# Tuning a nanobody against a Glaciecola DUF2796 protein

The target is a DUF2796 domain-containing protein from Glaciecola, possibly just one domain of it: MSKKIIKRLTGALMVTVIVFHASILNAGPHVHGEAELTIAMENTSLQIQLLAPAADIVGFEHQAKTPQELKSMAGAKKALSQVAQLFVITGARCELSEVTIDMKDLVDAKRDTHAHHHDHLLNNITANYEYKCYSLDELSTIEVNAFDLFPALLRINSMWITERSQGSQVLSKTTRQIRID

The starting binder is a 124-residue nanobody: DVQLVESGGGLVHPGGSLRLSCAASGRTSFKYSMGWFRQAPGKDREFVAAISRTGSKTYYADSVQGRFTISRDNDKNSVYLQMNSLKPEDTAVYYCAAGIFFLLLRLAGAYQYWGRGTQVTVSS

A model of the two together, with the target as the first chain:
């Protein structure tokens, strides 16, 4: 008595979904000193996204009000826009096509939307980088120099995905290269 | 984190229509790329449709192109799948998914959050 339907339902779908969820959700999006970096590659397109606690990028997490705080935001935005300094891509020739830096948590009072366990409001900065690349299939490493620009960052939980494979790597001040297999 | 709840599944005759809804709750201040996947009995889960974070780009499996329409309402944190001209081969459990990537939206690996699924049955 064979239950082929049970085998198919068990074998293929559950393993794939479970593995992916575990890799990303456990990164914990708001631990001071820790940022998340995601990388996607498709055809000639490379996408990099950095998500970091605002304190690690601008030095505070409240709504910016003083001229000094506004200047710190402008300085951080400028630093995040120095993309050639921030990311060194080896193996492929890439041209930056778009940068989007979202700091609206420090402009709007997000404390009114508490979705989590009555903790302090967690303000993040998100930076998105889009590239067009030659020979993207030959890309070997991405060096992440955010630690030089933002000394409060201690760890970056990185994840990457292509059409054929995926991986993750924890970065630090001394281990800052992502190897793309 | 993000929780996804599908609704709108059911039994329908061939040629009929259904509209699936997926409501997101939890950490919805991020805009996510959203996808629909389905799994028929005895088959692997397959891509159905995806929509970009802003709604500016949509993607469809060849088998549903022209019959299904994905849309989103970011004010309601919801994504929809309008399914027209339904066929018996559309019978499956349909899953809503949300992801942080801008690319590879046809791949299940691009999505980090998944709903429980809703059954769609197309039968005489």
């Amino acid at each position: 008595m064979s239950k082929k339907i049970i085998k198919r339902l068990t074998g293929a779908l559950m393993v794939t979904v479970i593995v992916f969820h575990a890799s990303i959700l456990n990164a914990g999006p708001h631990v001071h000193g820790e940022a998340e970096l995601t990388i996607a590659m498709e055809n000639t397109s490379l996408q990099i996204q950095l998500l970091a606690p605002a304190a690690d990028i601008v030095g505070f997490e409240h709504q910016a009000k003083t001229p000094q705080e506004l200047k710190s935001m402008a300085g951080a935005k400028k630093a995040l826009s120095q993309v050639a300094q921030l990311f060194v891509i080896t193996g492929a020739r890439c041209e930056l096509s778009e940068v989007t830096i979202d700091m609206k948590d420090l402009v709007d009072a997000k404390r009114d939307t508490h979705a989590h366990h009555h903790d302090h409001l967690l303000n993040n900065i998100t930076a998105n980088y889009e590239y067009k690349c030659y020979s993207l299939d030959e890309l070997s490493t991405i060096e992440v120099n955010a630690f030089d620009l933002f000394p409060a960052l201690l760890r970056i939980n990185s994840m990457w995905i292509t059409e054929r494979s995926q991986g993750s790597q924890v970065l630090s001040k001394t281990t800052r290269q992502i190897r793309i297999d | 984190d993000v929780q996804l709840v599908e609704s709108g599944g059911g039994l329908v005759h061939p040629g009929g229509s259904l509209r699936l809804s997926c409501a997101a709750s939890g950490r919805t201040s991020f805009k996510y790329s959203m996808g629909w996947f389905r799994q028929a009995p005895g088959k692997d889960r397959e891509f159905v449709a995806a929509i970009s974070r802003t709604g500016s780009k949509t993607y469809y499996a060849d088998s549903v192109q022209g019959r299904f329409t994905i849309s989103r309402d970011n004010d309601k944190n919801s994504v929809y799948l309008q399914m027209n001209s339904l066929k018996p081969e559309d019978t499956a459990v349909y899953y809503c998914a949300a992801g942080i990537f801008f690319l590879l939206l046809r791949l299940a690996g691009a999505y980090q959050y998944w709903g429980r699924g809703t059954q769609v049955t197309v039968s005489s």

The site lies mainly on the target's strands, around T38 to E42, S45 to Q49, N128, E130 and I161, plus the loop residues T162 and E163. The nanobody meets it with a greasy stretch of CDR3: I100, F101, F102, L103 and L104. Numbering runs sequentially along each chain, with no antibody scheme, and mutations are always in the binder.

Every structure and binding effect here is a model prediction, and none is an experimental finding.

## Round 1: L103->G

Predicted binding after L103->G is on par with that of the starting design.

In the middle of CDR3, L103 rests against the target's A40, E42, S45, L46 and Q47. Glycine only grazes A40 and Q47. The pose shifts: binder F102 loses its backbone hydrogen bond to target Q47, while binder I100, F101 and F102 find new packing on target M159, W160 and Q49, respectively. These gains may offset the losses. The starting design stays.

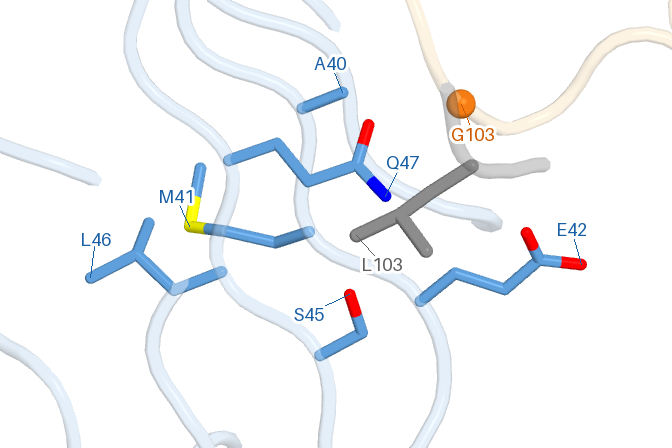
L103->G beside target A40, E42 and Q47, with the old side chain in gray, the new one in orange and target residues in blue. In every panel, a dashed line is a polar contact in that particular model; the text goes by what most predictions agree on, which may be fewer bonds.

## Round 2: Y113->K

Under Y113->K, the predicted affinity hardly moves.

Y113, at the end of CDR3, has no steady contact with the target. After a shift in pose, both the lysine and its binder neighbor Q112 lean on target L25. This peripheral packing apparently adds little, and the mutation is not kept.

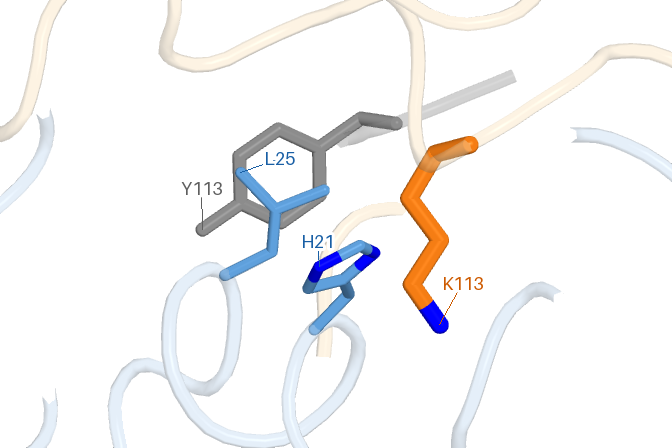
Y113->K with target H21 and L25.

## Round 3: F30->A + F101->Y + L107->E

With F30->A + F101->Y + L107->E, modelled binding weakens.

Binder F101 sits against the target's F20, T38, I39, A40 and I161, a mostly nonpolar patch. F30 in CDR1 only brushes target T126, and L107 in CDR3 brushes target T162 and E163. The variant has no reliable pose. A hydroxyl in the greasy patch could be costly, as could a new acid near target E163, but the effects cannot be separated. All three are dropped.

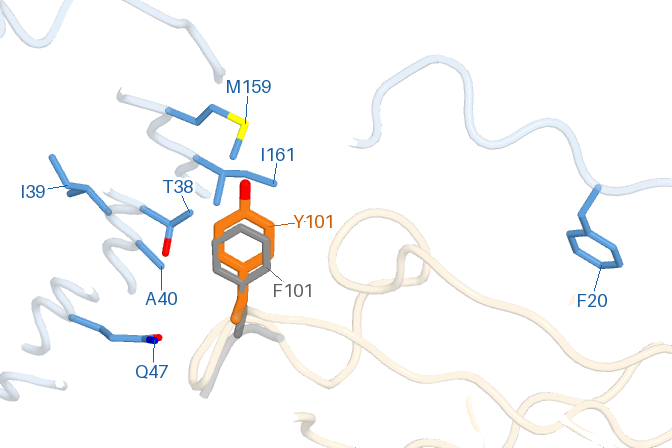
F101->Y among target F20, T38, I39, A40 and I161.

## Round 4: F101->L

For the F101->L variant, predicted binding to the target improves.

This is surprising, because leucine keeps only target A40 from the broad patch the phenylalanine covered. The pose shifts, so perhaps a smaller hydrophobic side chain lets the loop settle more comfortably, though the contacts alone do not explain the gain. This becomes the best design so far, and L101 carries forward.

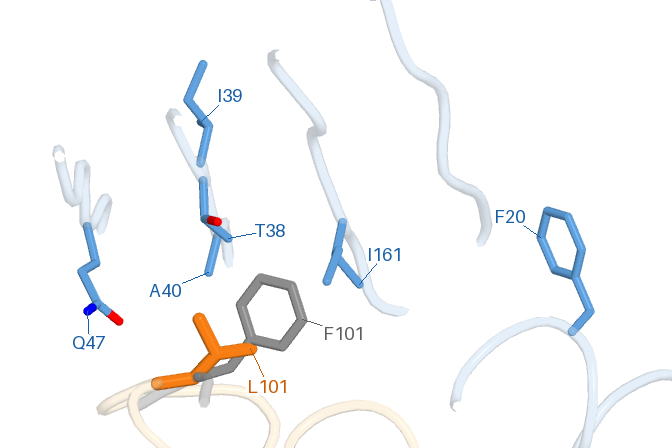
F101->L with target F20, T38, I39, A40 and I161.

## Round 5: L104->N

Owing to L104->N, the complex is predicted to weaken sharply.

Binder L104 makes a backbone hydrogen bond to target E42 and nestles against E42, I161, T162 and E163. With asparagine, the model cannot place the binder with confidence. The two side chains are similar in size and offer the same backbone groups, so the likely loss is leucine's nonpolar fit against I161 and the carbon portions of its neighbors. Leucine stays.

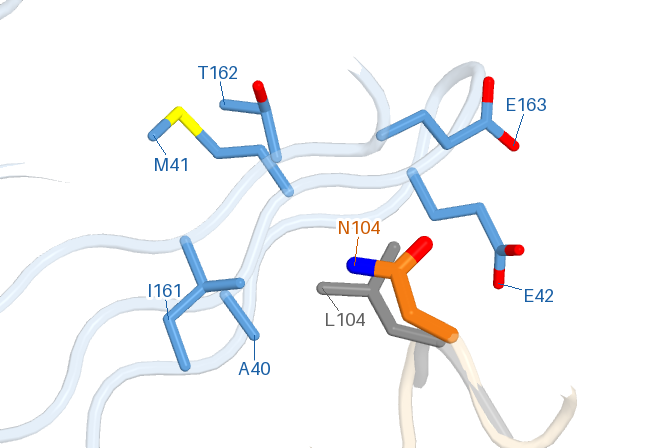
L104->N, laid onto the earlier design's pose, near target E42, I161, T162 and E163.

## Round 6: R53->K

Binding after R53->K is expected to be about level with that of the best design so far.

R53 in CDR2 forms a salt bridge with target E130. Lysine keeps the charge but makes no lasting contact, and as the pose shifts, binder I100 loses a backbone hydrogen bond to target Q47. The salt bridge seems dispensable, perhaps because water competes well for such charges. With nothing gained, R53 remains.

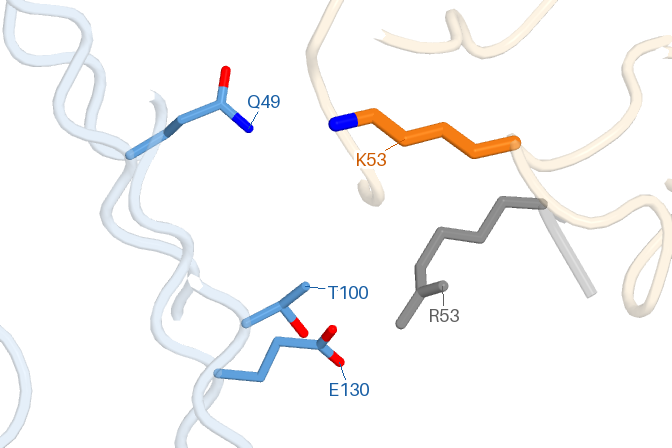
R53->K near target Q49 and E130.

## Round 7: F30->L + L101->I + L104->V

Under F30->L + L101->I + L104->V, the computed affinity drops steeply.

Beforehand, binder F30 lies on target D102, L101 on target A40, and L104 between target E42 and the I161 to E163 segment. Afterward, no dependable pose emerges. The swaps look mild, but isoleucine and valine branch right next to the backbone, and valine has less reach than leucine. Shape may matter as much as greasiness, although no one mutation can be blamed. None is kept.

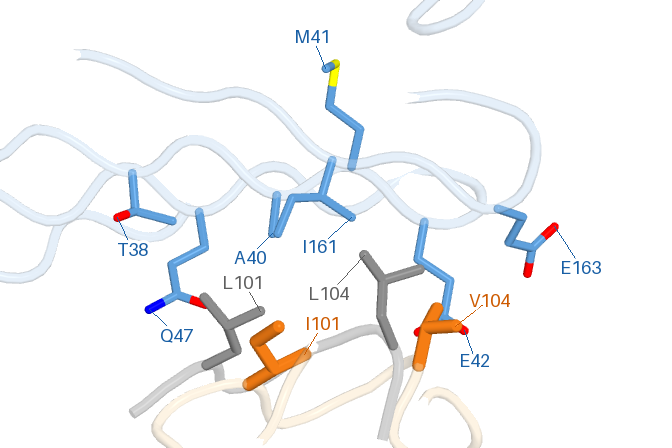
L101->I and L104->V, laid onto the earlier design's pose, with target A40, E42 and I161.

## Round 8: L103->P

With L103->P, predicted binding falls a long way.

Binder L103 covers target A40 to E42 and S45 to Q47, and the proline variant has no convincing pose. Glycine was tolerated here in the starting design, so lost packing is probably not the whole explanation. Proline also constrains the backbone and removes its NH, right between binder residues 102 and 104, whose backbones hydrogen-bond to the target. L103 stays.

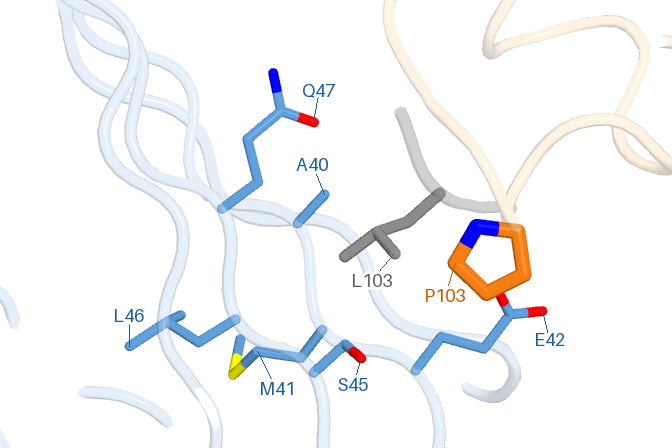
L103->P, laid onto the earlier design's pose, against target A40 to E42 and S45 to Q47.

## Round 9: R27->Y + I100->M + L104->E

For the R27->Y + I100->M + L104->E variant, binding is predicted to deteriorate badly.

R27 in CDR1 only skims target D105, while binder I100 hydrogen-bonds through its backbone to target Q47 and touches Q49. The variant's placement is uncertain. Glutamate at 104 is a natural suspect, since it would put a negative charge between target E42 and E163, but the other mutations may contribute. The set is discarded.

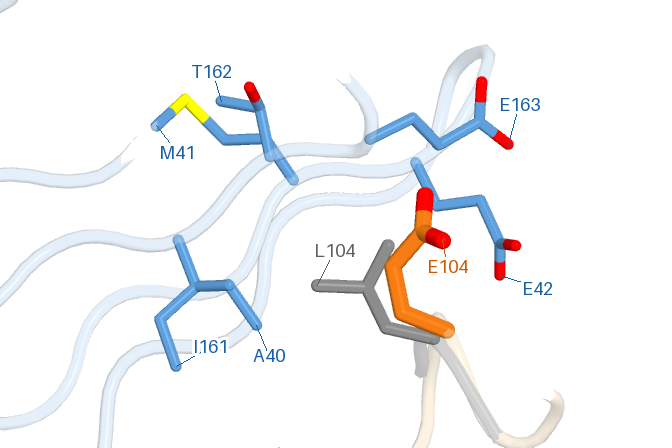
L104->E, laid onto the earlier design's pose, with target E42, I161 and E163.

## Round 10: Y111->D

Owing to Y111->D, the modelled complex becomes much weaker.

Y111 in CDR3 has no steady target contact, yet replacing it leaves the binder without a trustworthy pose. The interface contacts do not explain this. Aromatic residues in a long CDR3 often brace the loop against the nanobody's own framework, and aspartate might remove such support. The tyrosine stays.

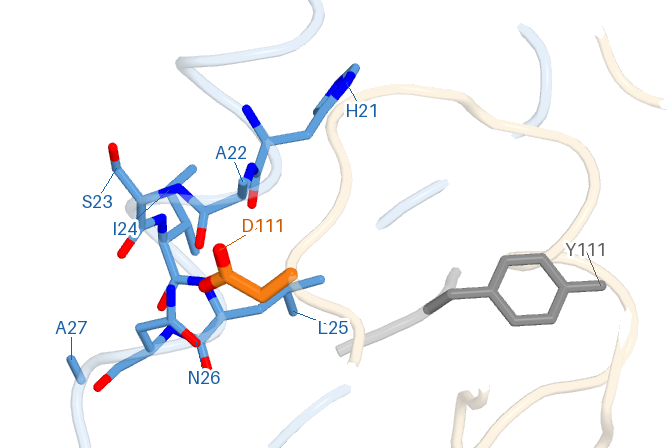
Y111->D, laid onto the earlier design's pose, with target H21 to A27.

## Round 11: L104->Y

Predicted binding after L104->Y is far worse than that of the best design so far.

Leucine's fit against target E42, I161, T162 and E163 gives way to an unresolved pose. Tyrosine offers plenty of nonpolar surface, but its ring is long, rigid and tipped with a hydroxyl. Together with the asparagine result, this suggests a spot selective for both shape and chemistry. L104 is retained.

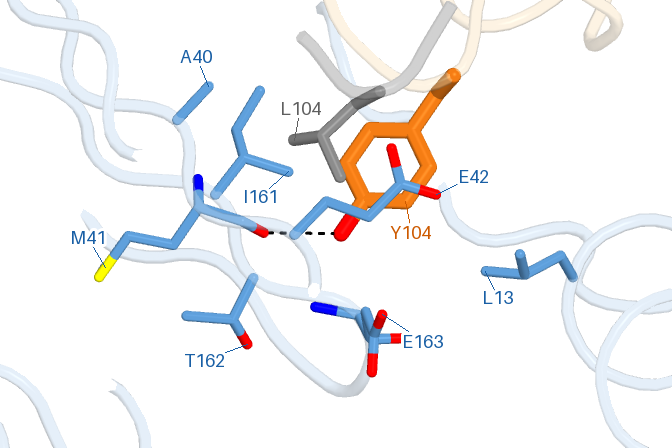
L104->Y near target E42, I161, T162 and E163.

## Round 12: S29->D + I100->K + F102->Y

Under S29->D + I100->K + F102->Y, the expected affinity stays about the same.

Binder Y102 preserves the phenylalanine's backbone bond to target Q47 and its packing on Q47, N128 and E130, and adds a hydrogen bond to N128. In the shifted pose, binder K100 bonds through its backbone to target Q49 instead of Q47. In CDR1, S29 had only grazed target D102. D29 gains a backbone hydrogen bond to target K104 but sits near the like charge of target D105.

That repulsion and the cost of stripping water from polar groups may cancel the new bonds. The mutations are not adopted.

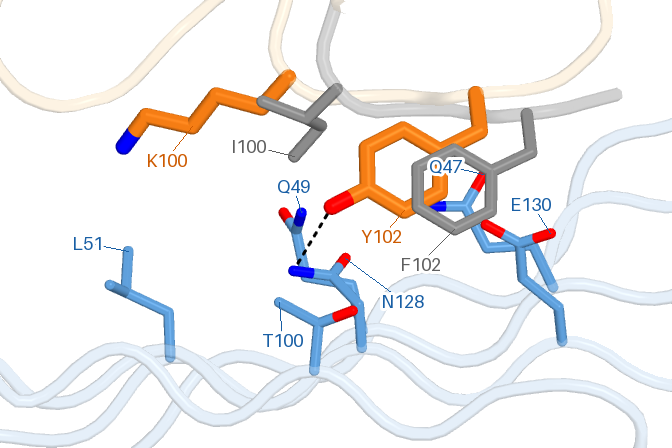
I100->K and F102->Y with target Q47, Q49, N128 and E130.

## Round 13: L101->G + L103->Y + L104->M

With L101->G + L103->Y + L104->M, computed binding weakens greatly.

These leucines span the target surface from A40 and Q47 across to I161 and E163, and without them the model finds no firm placement. Glycine removes a side chain, tyrosine adds bulk, and methionine trades a branched shape for a flexible one. Any of these could disturb the fit, so all three leucines stay.

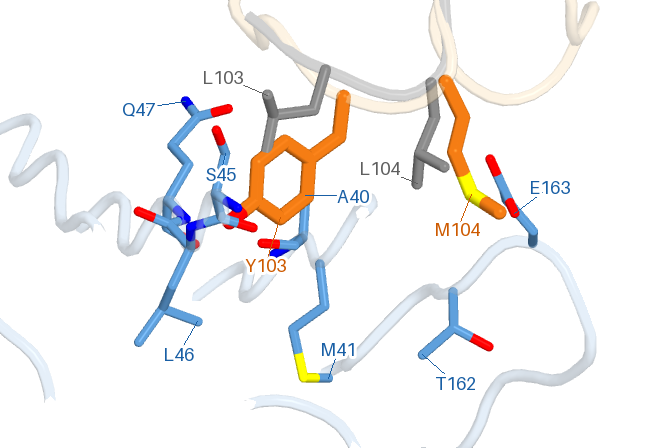
L103->Y and L104->M, laid onto the earlier design's pose, with target A40, Q47, T162 and E163.

## Round 14: F30->T + L103->I + L104->K

For the F30->T + L103->I + L104->K variant, modelled binding deteriorates severely.

The mutations alter the CDR1 contact with target D102 and the CDR3 leucines on either side of target E42, and the resulting pose is unreliable. Lysine might seem a good partner for target E42 and E163, but it does not rescue this combination. That fits a preference for leucine at 104 without isolating it. Nothing carries forward.

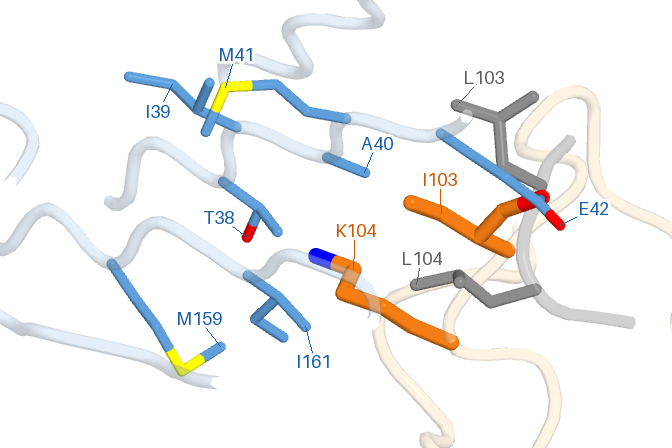
L103->I and L104->K with target A40, E42, M159 and I161.

## Round 15: K31->R + I100->V + F102->D

Owing to K31->R + I100->V + F102->D, the complex is predicted to strengthen substantially.

In a shifted pose, binder V100 keeps the contact with target Q49, adds packing on T38, and makes a backbone hydrogen bond to N128 in place of Q47. Binder D102 gives up the ring's packing on target Q47, N128 and E130 but retains the backbone bond to Q47. Position 31 in CDR1 has no steady contact before or after.

Nearby, binder L101 gains target I39 and Q47, and binder F30 gains target N128. Smaller side chains at 100 and 102 may let the loop seat more closely, though this round cannot divide the credit. All three mutations join the new best design so far.

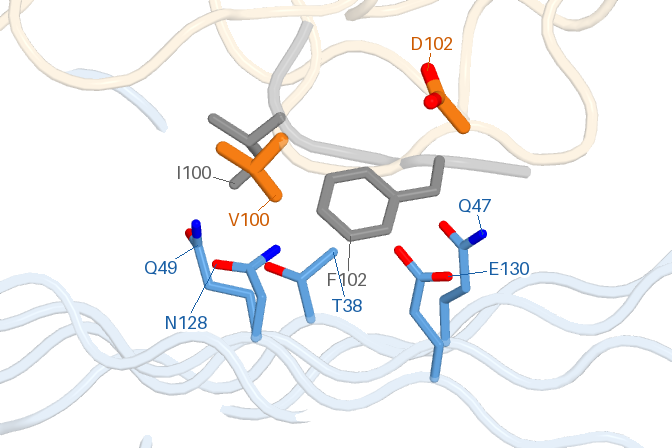
I100->V and F102->D with target T38, Q47, Q49, N128 and E130.

## Round 16: D102->F + L104->G + L107->D

Binding after D102->F + L104->G + L107->D is predicted to be much poorer than that of the best design so far.

The binder adopts a different pose. Its F102 lands on target E42 and T162, without the backbone bond to Q47. G104 loses all of the leucine's steady contacts, and D107 loses the packing L107 had on target I161. Removing both leucines from around I161 plausibly frees the loop to move, so this is no clean test of position 102. The mutations are rejected.

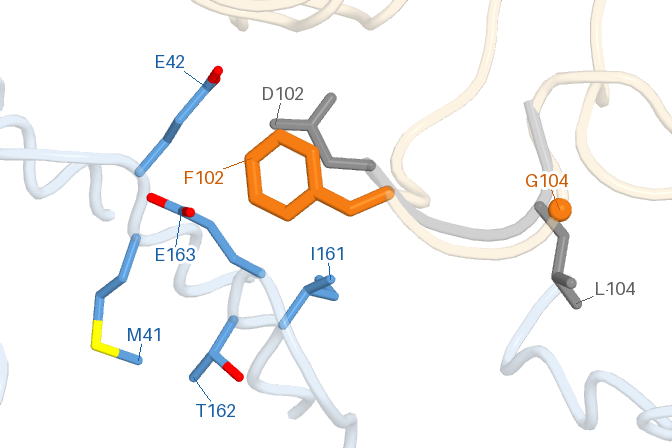
D102->F and L104->G, with the old binder laid onto the new pose, near target E42, I161 and T162.

## Round 17: V100->I

Under V100->I, the predicted affinity moves sharply downward.

Isoleucine still touches target Q49, but loses T38 and trades the backbone bond to N128 for one to Q49. As the pose shifts, binder L101 loses target I39 and I48, binder F30 slides from target N128 to T126, and binder D102 comes close to the like charge of target E130.

One extra carbon seems enough to unseat the loop. This reversal shows that valine matters to the prediction in this background, although it leaves the contributions of binder R31 and D102 open. V100 stays.

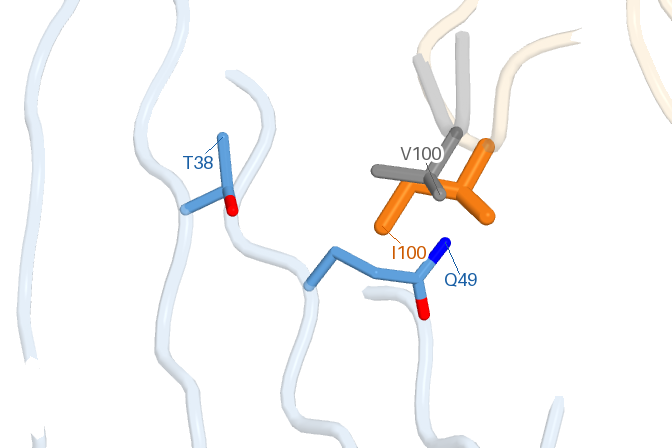
V100->I beside target T38 and Q49.

## What this target wants from a binder

The best design overall comes from round 15. It carries K31->R + I100->V + F101->L + F102->D and is predicted to bind far better than the start, with a confidently modelled interface.

Its sequence is: DVQLVESGGGLVHPGGSLRLSCAASGRTSFRYSMGWFRQAPGKDREFVAAISRTGSKTYYADSVQGRFTISRDNDKNSVYLQMNSLKPEDTAVYYCAAGVLDLLLRLAGAYQYWGRGTQVTVSS

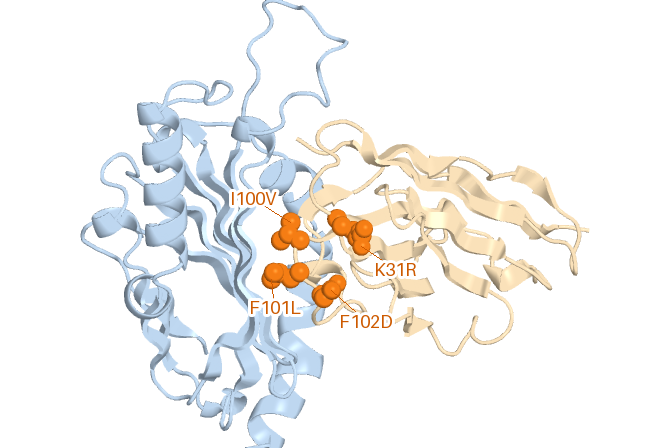
The final complex, with the target in pale blue, the binder in pale orange and side chains that differ from the start as orange spheres.

The predictions favor a compact CDR3 stretch at positions 100 to 104, held to the target's strands by backbone hydrogen bonds: V100 to N128, D102 to Q47 and L104 to E42. In this arrangement, position 100 does best with valine against target T38 and Q49. Position 101 prefers leucine to phenylalanine, and ends up against target T38 to A40, Q47 and I48. Position 102 can do without an aromatic ring, though aspartate's own benefit is untested.

Leucine at binder 104, against target E42 and I161 to E163, is the most consistent preference: every variant replacing it fares far worse, including the single changes to asparagine and tyrosine. Leucine at 103 packs broadly, but a suitable backbone there may matter more than the side chain. Binder F30, L107 and Y113 complete the rim on target N128, I161 and A27.

The predictions argue against proline at 103, isoleucine at 100 in the final loop, and aspartate in place of Y111, even though that tyrosine makes no steady target contact. They also give little reason to chase extra peripheral contacts or polar bonds at the expense of the central loop's fit.